# Fitting a nanobody to a bacterial RelE/ParE-family toxin

The surface this binder covers is a mixed one: a helix offering acidic, greasy and basic side chains in close succession, flanked by the edge of some strands and by loops that add more greasy contact. It belongs to a bacterial toxin of the RelE/ParE family, from a type II toxin-antitoxin system, in which a partner antitoxin normally holds the toxin in check. The sequence shown may be one domain of the protein. Everything said here about structure and binding is inferred by computation, not observed in an experiment.

Target, the toxin: MSYKIIPTEYFKQQVRRLQKSYPHIRNDLKGLSKILRQNHKAGRALGRGIYKIRLKSSDIPKGKRGGYRVITYVVDEEQKIRLLTIYIKPKKTTITDDEIMRIVQKEGLI

Starting binder, a nanobody: QVQLQESGGGLVQAGGSLRLSCAASGNDDDLRFMGWYRQAPGKEREFVAAITVSGFAVYADSVKGRFTISRDNAKNTVYLQMNSLKPEDTAVYYCASVLRGYWGQGTQVTVSS

Co-folded model of the target and the binder:
Amino acid sequence: MSYKIIPTEYFKQQVRRLQKSYPHIRNDLKGLSKILRQNHKAGRALGRGIYKIRLKSSDIPKGKRGGYRVITYVVDEEQKIRLLTIYIKPKKTTITDDEIMRIVQKEGLI
Amino acid sequence: QVQLQESGGGLVQAGGSLRLSCAASGNDDDLRFMGWYRQAPGKEREFVAAITVSGFAVYADSVKGRFTISRDNAKNTVYLQMNSLKPEDTAVYYCASVLRGYWGQGTQVTVSS
Repeated sequence: MSYKIIPTEYFKQQVRRLQKSYPHIRNDLKGLSKILRQNHKAGRALGRGIYKIRLKSSDIPKGKRGGYRVITYVVDEEQKIRLLTIYIKPKKTTITDDEIMRIVQKEGLI
Repeated sequence: QVQLQESGGGLVQAGGSLRLSCAASGNDDDLRFMGWYRQAPGKEREFVAAITVSGFAVYADSVKGRFTISRDNAKNTVYLQMNSLKPEDTAVYYCASVLRGYWGQGTQVTVSS
């Protein structure tokens, strides 16, 4: 049985902000669902249950570096994958532990 | 892999102070988010405070302004300074690797009225 993918309110806010510059972001996010159905712990582990997934952006010219980074929080006990935030490289190069802690507290996940 | 050992619990009068310590060992990824939870008799374990490697701290509303979490990264030690203690703070306090699911054995804090 597949895990449920649940966007946080913060994640939805970031998608709306990015869509102004990356109008195909919602279609690109369909690729995220395929990745997570194959492996609910896809990406690089940042801490228990927190993962960073690279996702191609159809709005970035071919041959250029960059793409979306999606931060997920996987809860095996509930079979849920929460989408914490999304950003785009090279505009934002990394996400800090302080930012992750702020998000998980605000969303009531700790 | 992750080992957490709490100390500093005990009996204290209401209004008093107590300082908990947690000696931690493990890889850096497991120790990125450290914190404290507590469990009173007959209640579920609840979040108290957490701290990142950089020192950014978050607190449960019930302890804000009274408790301070800190860490010494060189010693891999996390502290909880508890001031203005109330009988409602009576619980077993657990050091935790937050979001990693590791907890220590716990240390008893009892606040008498």

Both chains are numbered sequentially from their first residue, so the nanobody numbers are not those of a standard antibody scheme.

On the target, the helical part of the site includes D97, D98, I100, M101, R102, V104 and Q105. The strands supply A45, L46, G47, I50 and Y73, and the loops supply R48, L109 and I110.

The starting nanobody meets this surface with three loops. In CDR1, R32 forms a salt bridge with the target's D97 and a hydrogen bond to the backbone of L46, while F33 lies against D97, I100 and M101. In CDR2, A50, T52, F56 and V58 surround M101, T52 and S54 hydrogen-bond to D98, and the backbone of Y59 bonds to Q105. In CDR3, V98 and L99 cover I110, L99 also touches Y73, and R100 rests on R48. Framework residue F47 adds contact with I110.

Each round below changes the incumbent, the best design so far, and is compared with it.

## Round 1: F33→Y + F56→Y

Two binder phenylalanines, F33 in CDR1 and F56 in CDR2, become tyrosines. Predicted affinity is about unchanged, and the incumbent stays. Y33 keeps its contacts with the target's D97, I100 and M101 and gains a hydrogen bond to D97; Y56 still covers D98, M101 and R102. Both replacements preserve the aromatic ring, which probably explains why so little shifts.

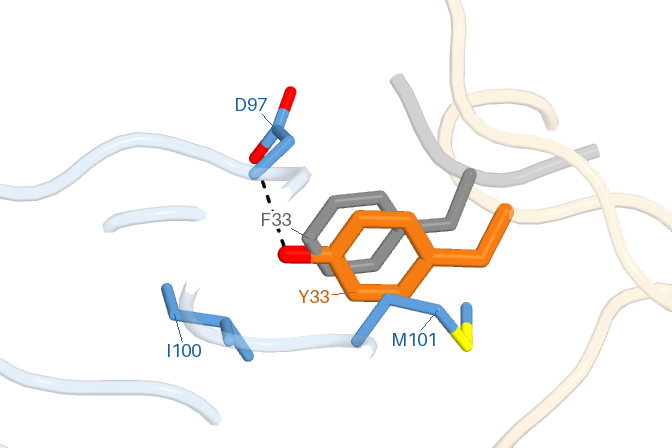
F33→Y near the target's D97, I100 and M101, with the old side chain in gray, the new one in orange and the target's residues in blue. Each close-up shows one of several predicted models, with close polar atoms joined by dashes; the text follows the consensus of the predictions, so the two can differ.

## Round 2: V53→R

In CDR2, binder residue V53 becomes arginine. This is expected neither to help nor to hurt noticeably, so the incumbent is kept. V53 has no lasting contact with the target, and neither does R53. A long charged side chain that finds no partner plausibly has little to offer or to spoil.

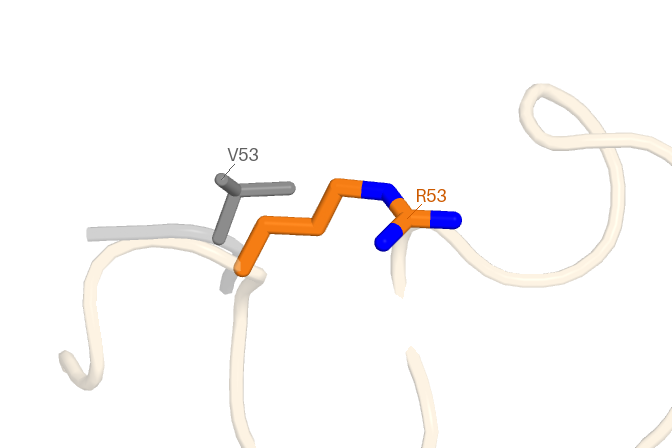
V53→R in CDR2, where no target residue is close enough to be drawn.

## Round 3: F56→G + L99→R

F56 in CDR2 becomes glycine and L99 in CDR3 becomes arginine. The pair is expected to hurt badly, and the incumbent stands. F56 had covered the target's D98, M101 and R102, and L99 had sat against Y73 and I110. With both replaced, the model settles on no reliable placement. One change removes a large side chain and the other puts charge in a greasy spot; either could be to blame, and this round cannot separate them.

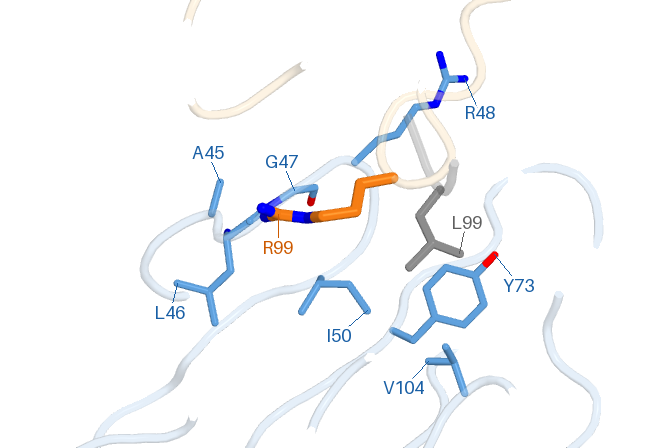
L99→R laid onto the earlier design's pose, near the target's A45, L46, G47, R48, I50, Y73 and V104.

## Round 4: D29→G + R32→S

Two CDR1 residues change: D29 to glycine and R32 to serine. Predicted affinity is higher, and this design becomes the incumbent. The contacts do not make the reason obvious. R32 gives up its salt bridge with the target's D97 and its bond to the backbone of L46, while S32 hydrogen-bonds to R48 instead. F33 now also touches R48, and framework residue Y37 reaches I110. Residue 29 has no steady contact before or after, and the benefit cannot be assigned to either replacement.

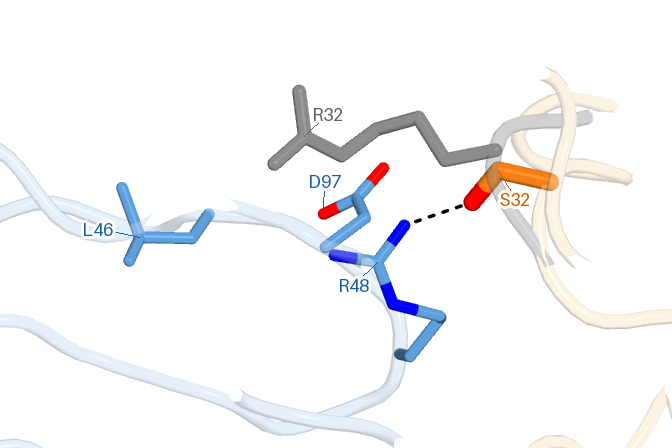
R32→S near the target's L46, R48 and D97.

## Round 5: A50→V + R100→W

A50 in CDR2 becomes valine and R100 in CDR3 becomes tryptophan. Predicted affinity is much lower, so the incumbent remains. A50 had touched the target's M101, and R100 had rested on R48; the changed design has no dependable modelled position. Both new side chains are bulkier in their own way, so crowding is a possible cause, though which one matters is unknown.

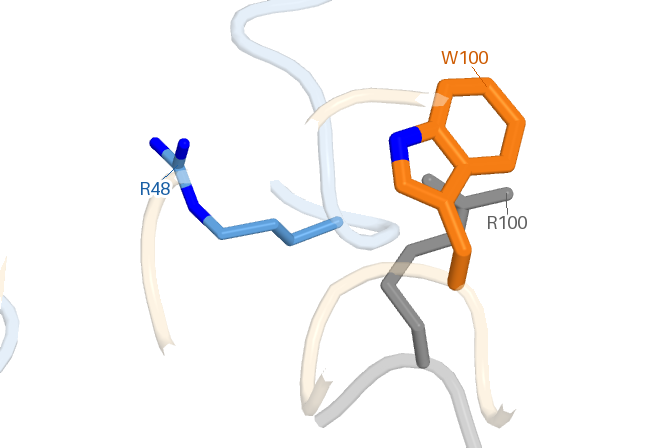
R100→W laid onto the earlier design's pose, near the target's R48.

## Round 6: D30→E

CDR1 residue D30 becomes glutamate, which carries the same charge on a slightly longer side chain. Predicted affinity hardly moves, and the incumbent is unchanged. Both D30 and E30 make only marginal contact with the target's R48. Keeping the charge while gaining no new contact fits the flat result.

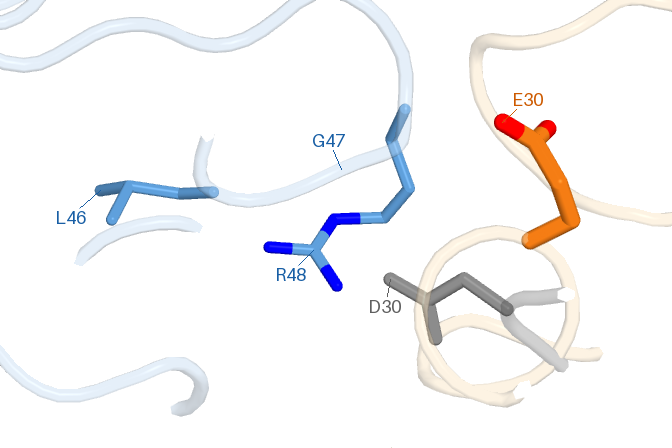
D30→E near the target's L46, G47 and R48.

## Round 7: F56→L + Y59→L

Both F56 and Y59, in CDR2, become leucine. Together they are expected to hurt a great deal, and the incumbent holds. L56 still touches the target's D98 and R102 but loses M101, and the backbone bond from residue 59 to Q105 fades to a slight contact. Farther away, S32 loses its hydrogen bond to R48, F33 its contact with R48, and Y37 its contact with I110, while L99 gains I50. Leucine is greasy but not aromatic, which may be part of the loss at position 56.

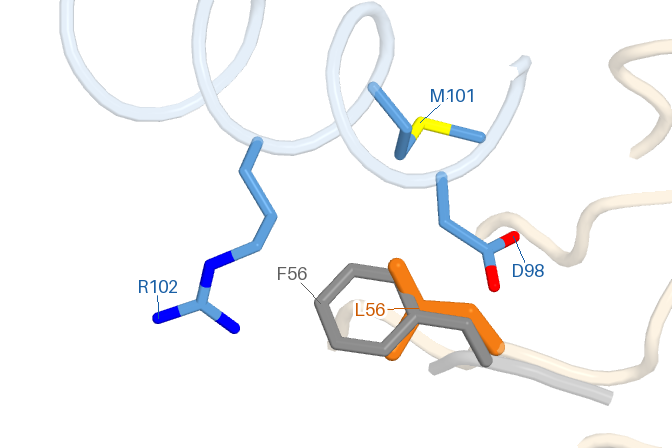
F56→L near the target's D98, M101 and R102.

## Round 8: T52→N + S54→R

In CDR2, T52 becomes asparagine and S54 becomes arginine. Predicted affinity falls steeply, and the incumbent stays in place. T52 and S54 had each hydrogen-bonded to the target's D98, with T52 also against M101. The model cannot place the new pair credibly. Arginine's charge should suit an acidic neighbor, so its much greater size may be the difficulty, but the contacts do not settle this.

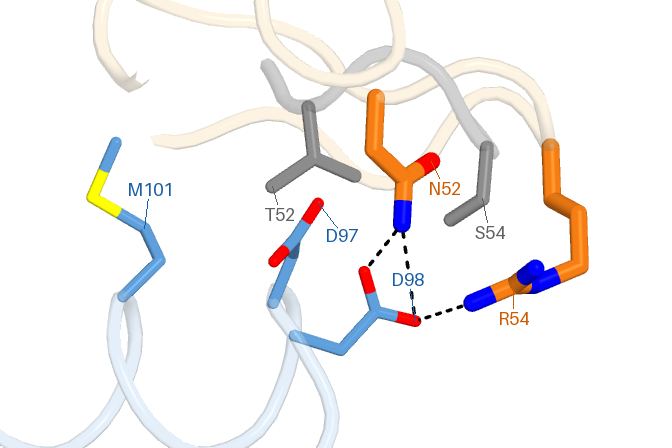
T52→N and S54→R near the target's D97, D98 and M101.

## Round 9: F56→V

F56 in CDR2 becomes valine, with nothing else altered. The replacement is expected to hurt severely, and the incumbent is retained. F56 had covered the target's D98, M101 and R102, and with V56 no pose can be trusted. Because this change stands alone, the loss belongs to it. Valine is smaller and lacks a ring, so it probably cannot fill the same space.

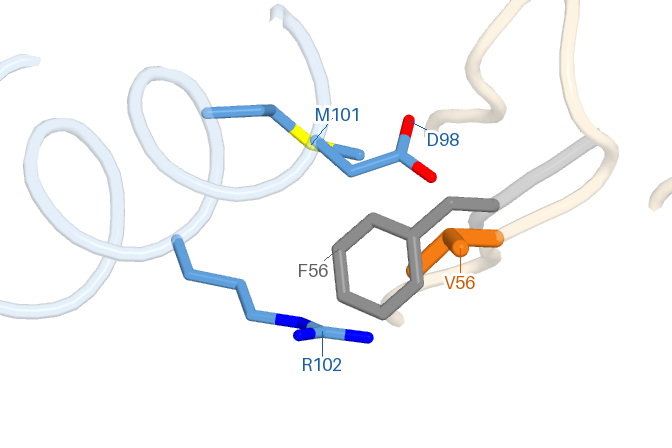
F56→V near the target's D98, M101 and R102.

## Round 10: I51→L + V58→G

CDR2 changes at two places, I51 to leucine and V58 to glycine. Predicted affinity is far lower, and the incumbent carries on. I51 had only grazed the target's M101, whereas V58 had sat against M101 and Q105. No convincing arrangement emerges for the new pair. Glycine's missing side chain is the likelier problem, though that remains an inference from a joint change.

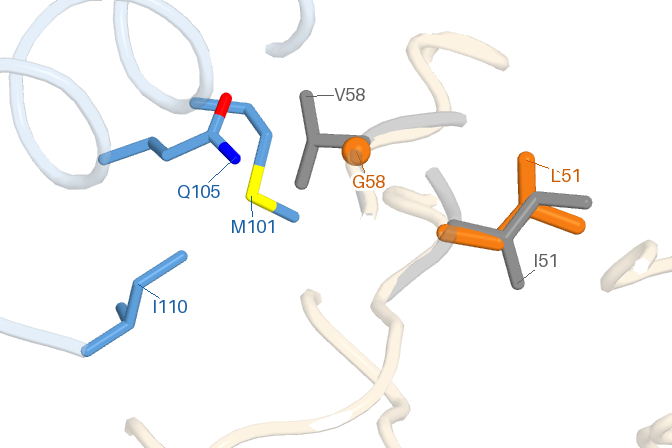
V58→G and I51→L laid onto the earlier design's pose, near the target's M101, Q105 and I110.

## Round 11: I51→W + L99→Y

I51 in CDR2 becomes tryptophan and L99 in CDR3 becomes tyrosine. The combination is expected to be strongly harmful, leaving the incumbent as it was. L99 had covered the target's Y73, V104 and I110, with its backbone bonded to Y73, while I51 had made slight contact with M101. The model no longer gives a firm pose. Both replacements add bulk, which may not fit, but their effects cannot be separated.

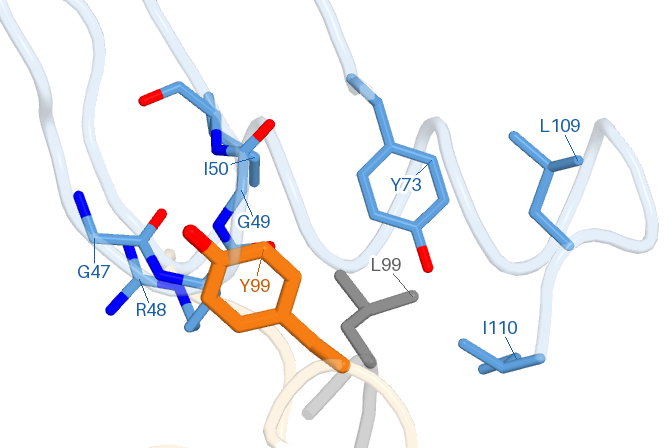
L99→Y laid onto the earlier design's pose, near the target's G47, R48, G49, I50, Y73, L109 and I110.

## Round 12: G29→R + R100→T

G29 in CDR1 becomes arginine and R100 in CDR3 becomes threonine. Predicted affinity is higher, and this pair is carried forward as the new incumbent. R29 bonds to the backbone of the target's A45 and touches L46 and G47, although it sits near the like-charged R44. T100 keeps contact with R48, and T52 now also touches D98. Removing a positive charge beside R48 could help, as could R29's new contacts; the round does not say which counts.

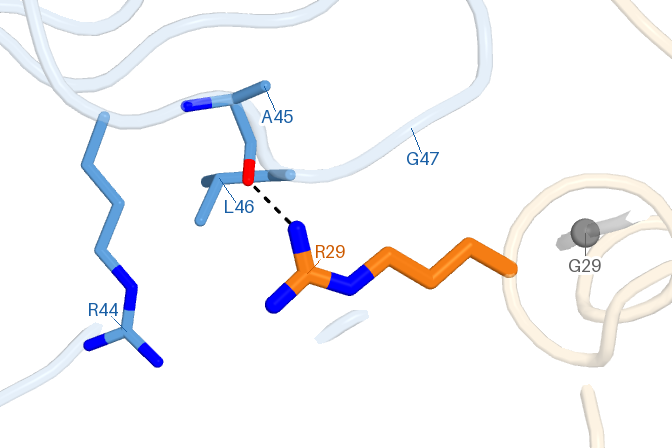
G29→R near the target's R44, A45, L46 and G47, with the old binder laid onto the new pose.

## Round 13: L99→R

L99 in CDR3 becomes arginine, this time alone. Predicted affinity is drastically lower, so the incumbent is not replaced. L99 had lain against the target's Y73, V104 and I110; R99 leaves the model without a believable placement. Here the loss can be tied to this position. A charged side chain is probably a poor match for these largely greasy neighbors.

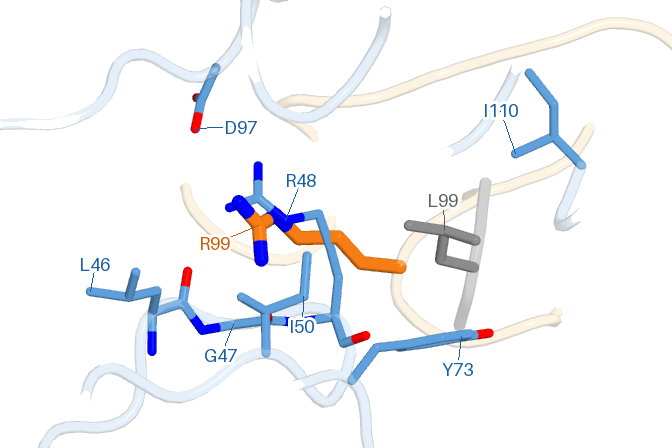
L99→R laid onto the earlier design's pose, near the target's L46, G47, R48, I50, Y73, D97 and I110.

## Round 14: R29→S

In CDR1, R29 becomes serine. Predicted affinity stays level, and the incumbent keeps its place. R29's bond to the backbone of the target's A45 disappears, along with its contacts with L46 and G47 and its closeness to R44. In exchange, the backbone of S29 bonds to R48. The contacts differ but the prediction does not, which suggests that R29's particular contacts are not essential.

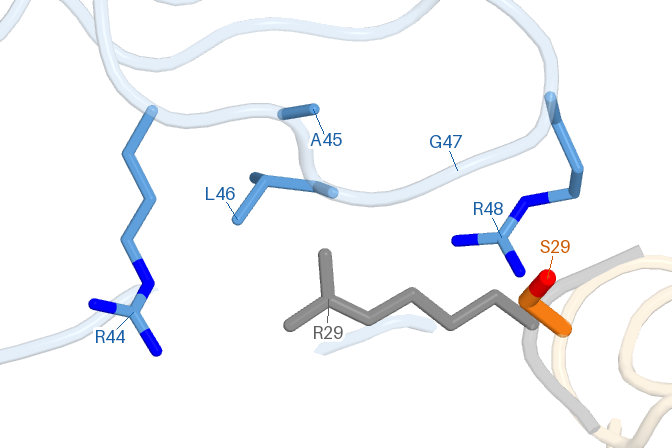
R29→S near the target's R44, A45, L46, G47 and R48.

## Round 15: S32→K

S32 in CDR1 becomes lysine. The replacement is expected to help, and the result is the new incumbent. S32's hydrogen bond to the target's R48 gives way to a salt bridge with D97 and a bond to the backbone of L46. Elsewhere, D30 bonds to the backbone of R48, T100 bonds to R48 through its own backbone, and L99 reaches I50, while F33 lets go of R48. Opposite charges at K32 and D97 offer a likely reason.

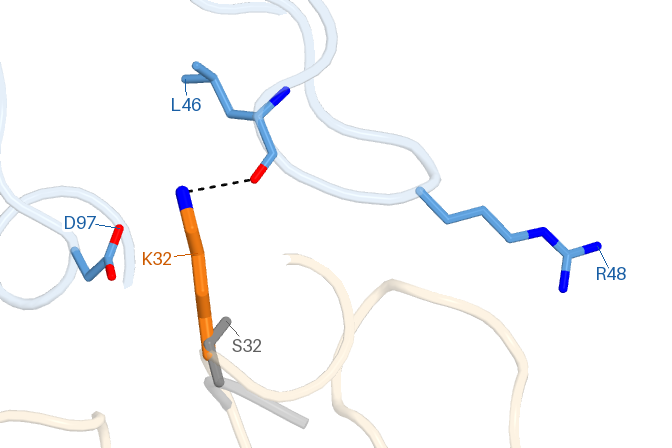
S32→K near the target's L46, R48 and D97.

## Round 16: T52→I + L99→Y

T52 in CDR2 becomes isoleucine and L99 in CDR3 becomes tyrosine. Predicted affinity drops sharply, and the incumbent persists. T52 had hydrogen-bonded to the target's D98 and touched D97 and M101; L99 had covered I50, Y73, V104 and I110. Neither new side chain can be placed with assurance. Isoleucine cannot make threonine's side-chain hydrogen bonds, a plausible part of the loss, but L99→Y may contribute as well.

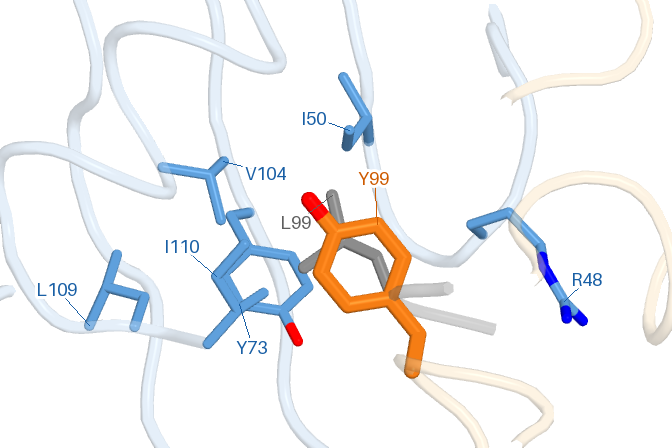
L99→Y near the target's R48, I50, Y73, V104, L109 and I110.

## Round 17: F33→I + S54→R

F33 in CDR1 becomes isoleucine and S54 in CDR2 becomes arginine. The two together are expected to hurt greatly; the incumbent is untouched. F33 had covered the target's D97, I100 and M101, and S54 had hydrogen-bonded to D98. The modelled pose is now too uncertain to interpret. Loss of the ring at 33 and added size at 54 are both candidate causes.

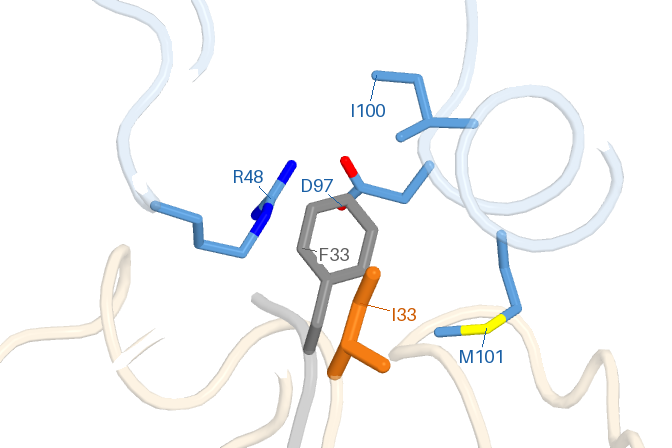
F33→I near the target's R48, D97, I100 and M101.

## Round 18: K32→S + F33→I

Neighboring CDR1 residues change, K32 to serine and F33 to isoleucine. Predicted affinity is much lower, and the incumbent survives. S32 hydrogen-bonds to the target's D97 but loses the salt bridge and the bond to L46. I33 keeps D97 and M101 but not I100. D30, T100 and Y102 also lose their contacts with R48. Less charge pairing and a missing ring could both matter, in unknown shares.

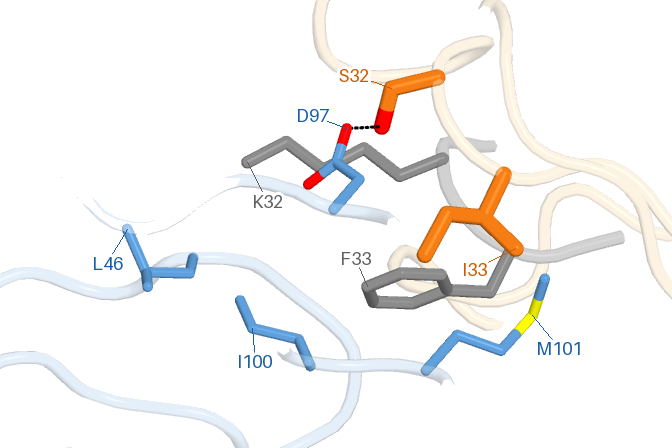
F33→I and K32→S near the target's L46, D97, I100 and M101.

## Round 19: T52→I + F56→P

In CDR2, T52 becomes isoleucine and F56 becomes proline. Predicted affinity is again far lower, and the incumbent is kept. T52 had bonded to the target's D98 and touched D97 and M101, while F56 had covered D98, M101 and R102. The model offers no secure pose. Losing the aromatic ring at 56 probably hurts, with T52→I a possible accomplice.

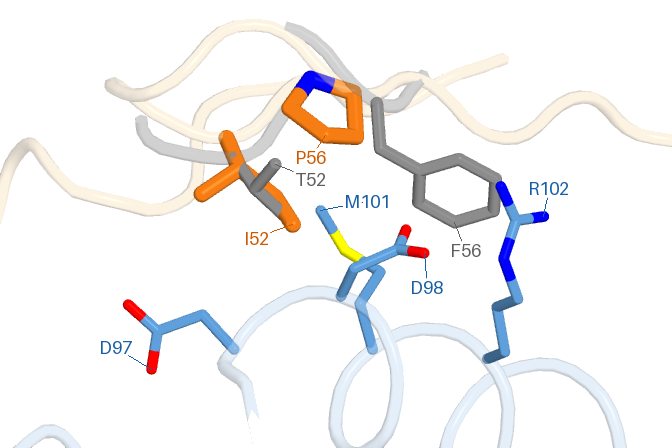
T52→I and F56→P near the target's D97, D98, M101 and R102.

## The overall best design

The best design is the one reached in round 15. It differs from the start by D29→R, R32→K and R100→T, and its predicted affinity is far higher. The model is confident in this interface, but whether the nanobody really binds remains unknown.

Final binder: QVQLQESGGGLVQAGGSLRLSCAASGNDRDLKFMGWYRQAPGKEREFVAAITVSGFAVYADSVKGRFTISRDNAKNTVYLQMNSLKPEDTAVYYCASVLTGYWGQGTQVTVSS

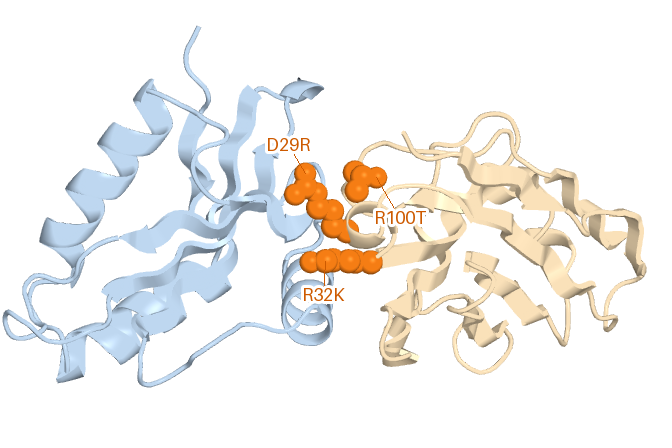
The whole final complex, with the target in pale blue, the binder in pale orange and the side chains that differ from the start as orange spheres.

## What this target wants from a binder

The predictions favor an aromatic side chain at binder position 56, over the target's D98, M101 and R102. Valine alone is predicted to be very costly there, and glycine, leucine and proline fail in company, while tyrosine, paired with F33→Y, costs nothing noticeable. Position 33 seems similar: tyrosine is tolerated in that same pair, and isoleucine appears only in losing pairs.

At position 99, the predictions favor leucine against I50, Y73, V104 and I110. Arginine is strongly disfavored by itself; tyrosine looks poor, but only alongside other changes. Small, hydrogen-bonding T52 and S54 suit D98, and their replacements all sit in losing pairs. A50 and V58 are likewise best left alone, on equally shared evidence.

At position 32, lysine is favored over serine, probably through D97. Yet the original arginine also paired with D97 and was lost in a winning pair, so charge is not the whole story. Threonine at 100 belongs to a winning pair and tryptophan to a losing one, so a modest side chain beside R48 is a reasonable but unproven choice. Positions 29, 30 and 53 look more forgiving: R29→S, D30→E and V53→R each leave the prediction about level.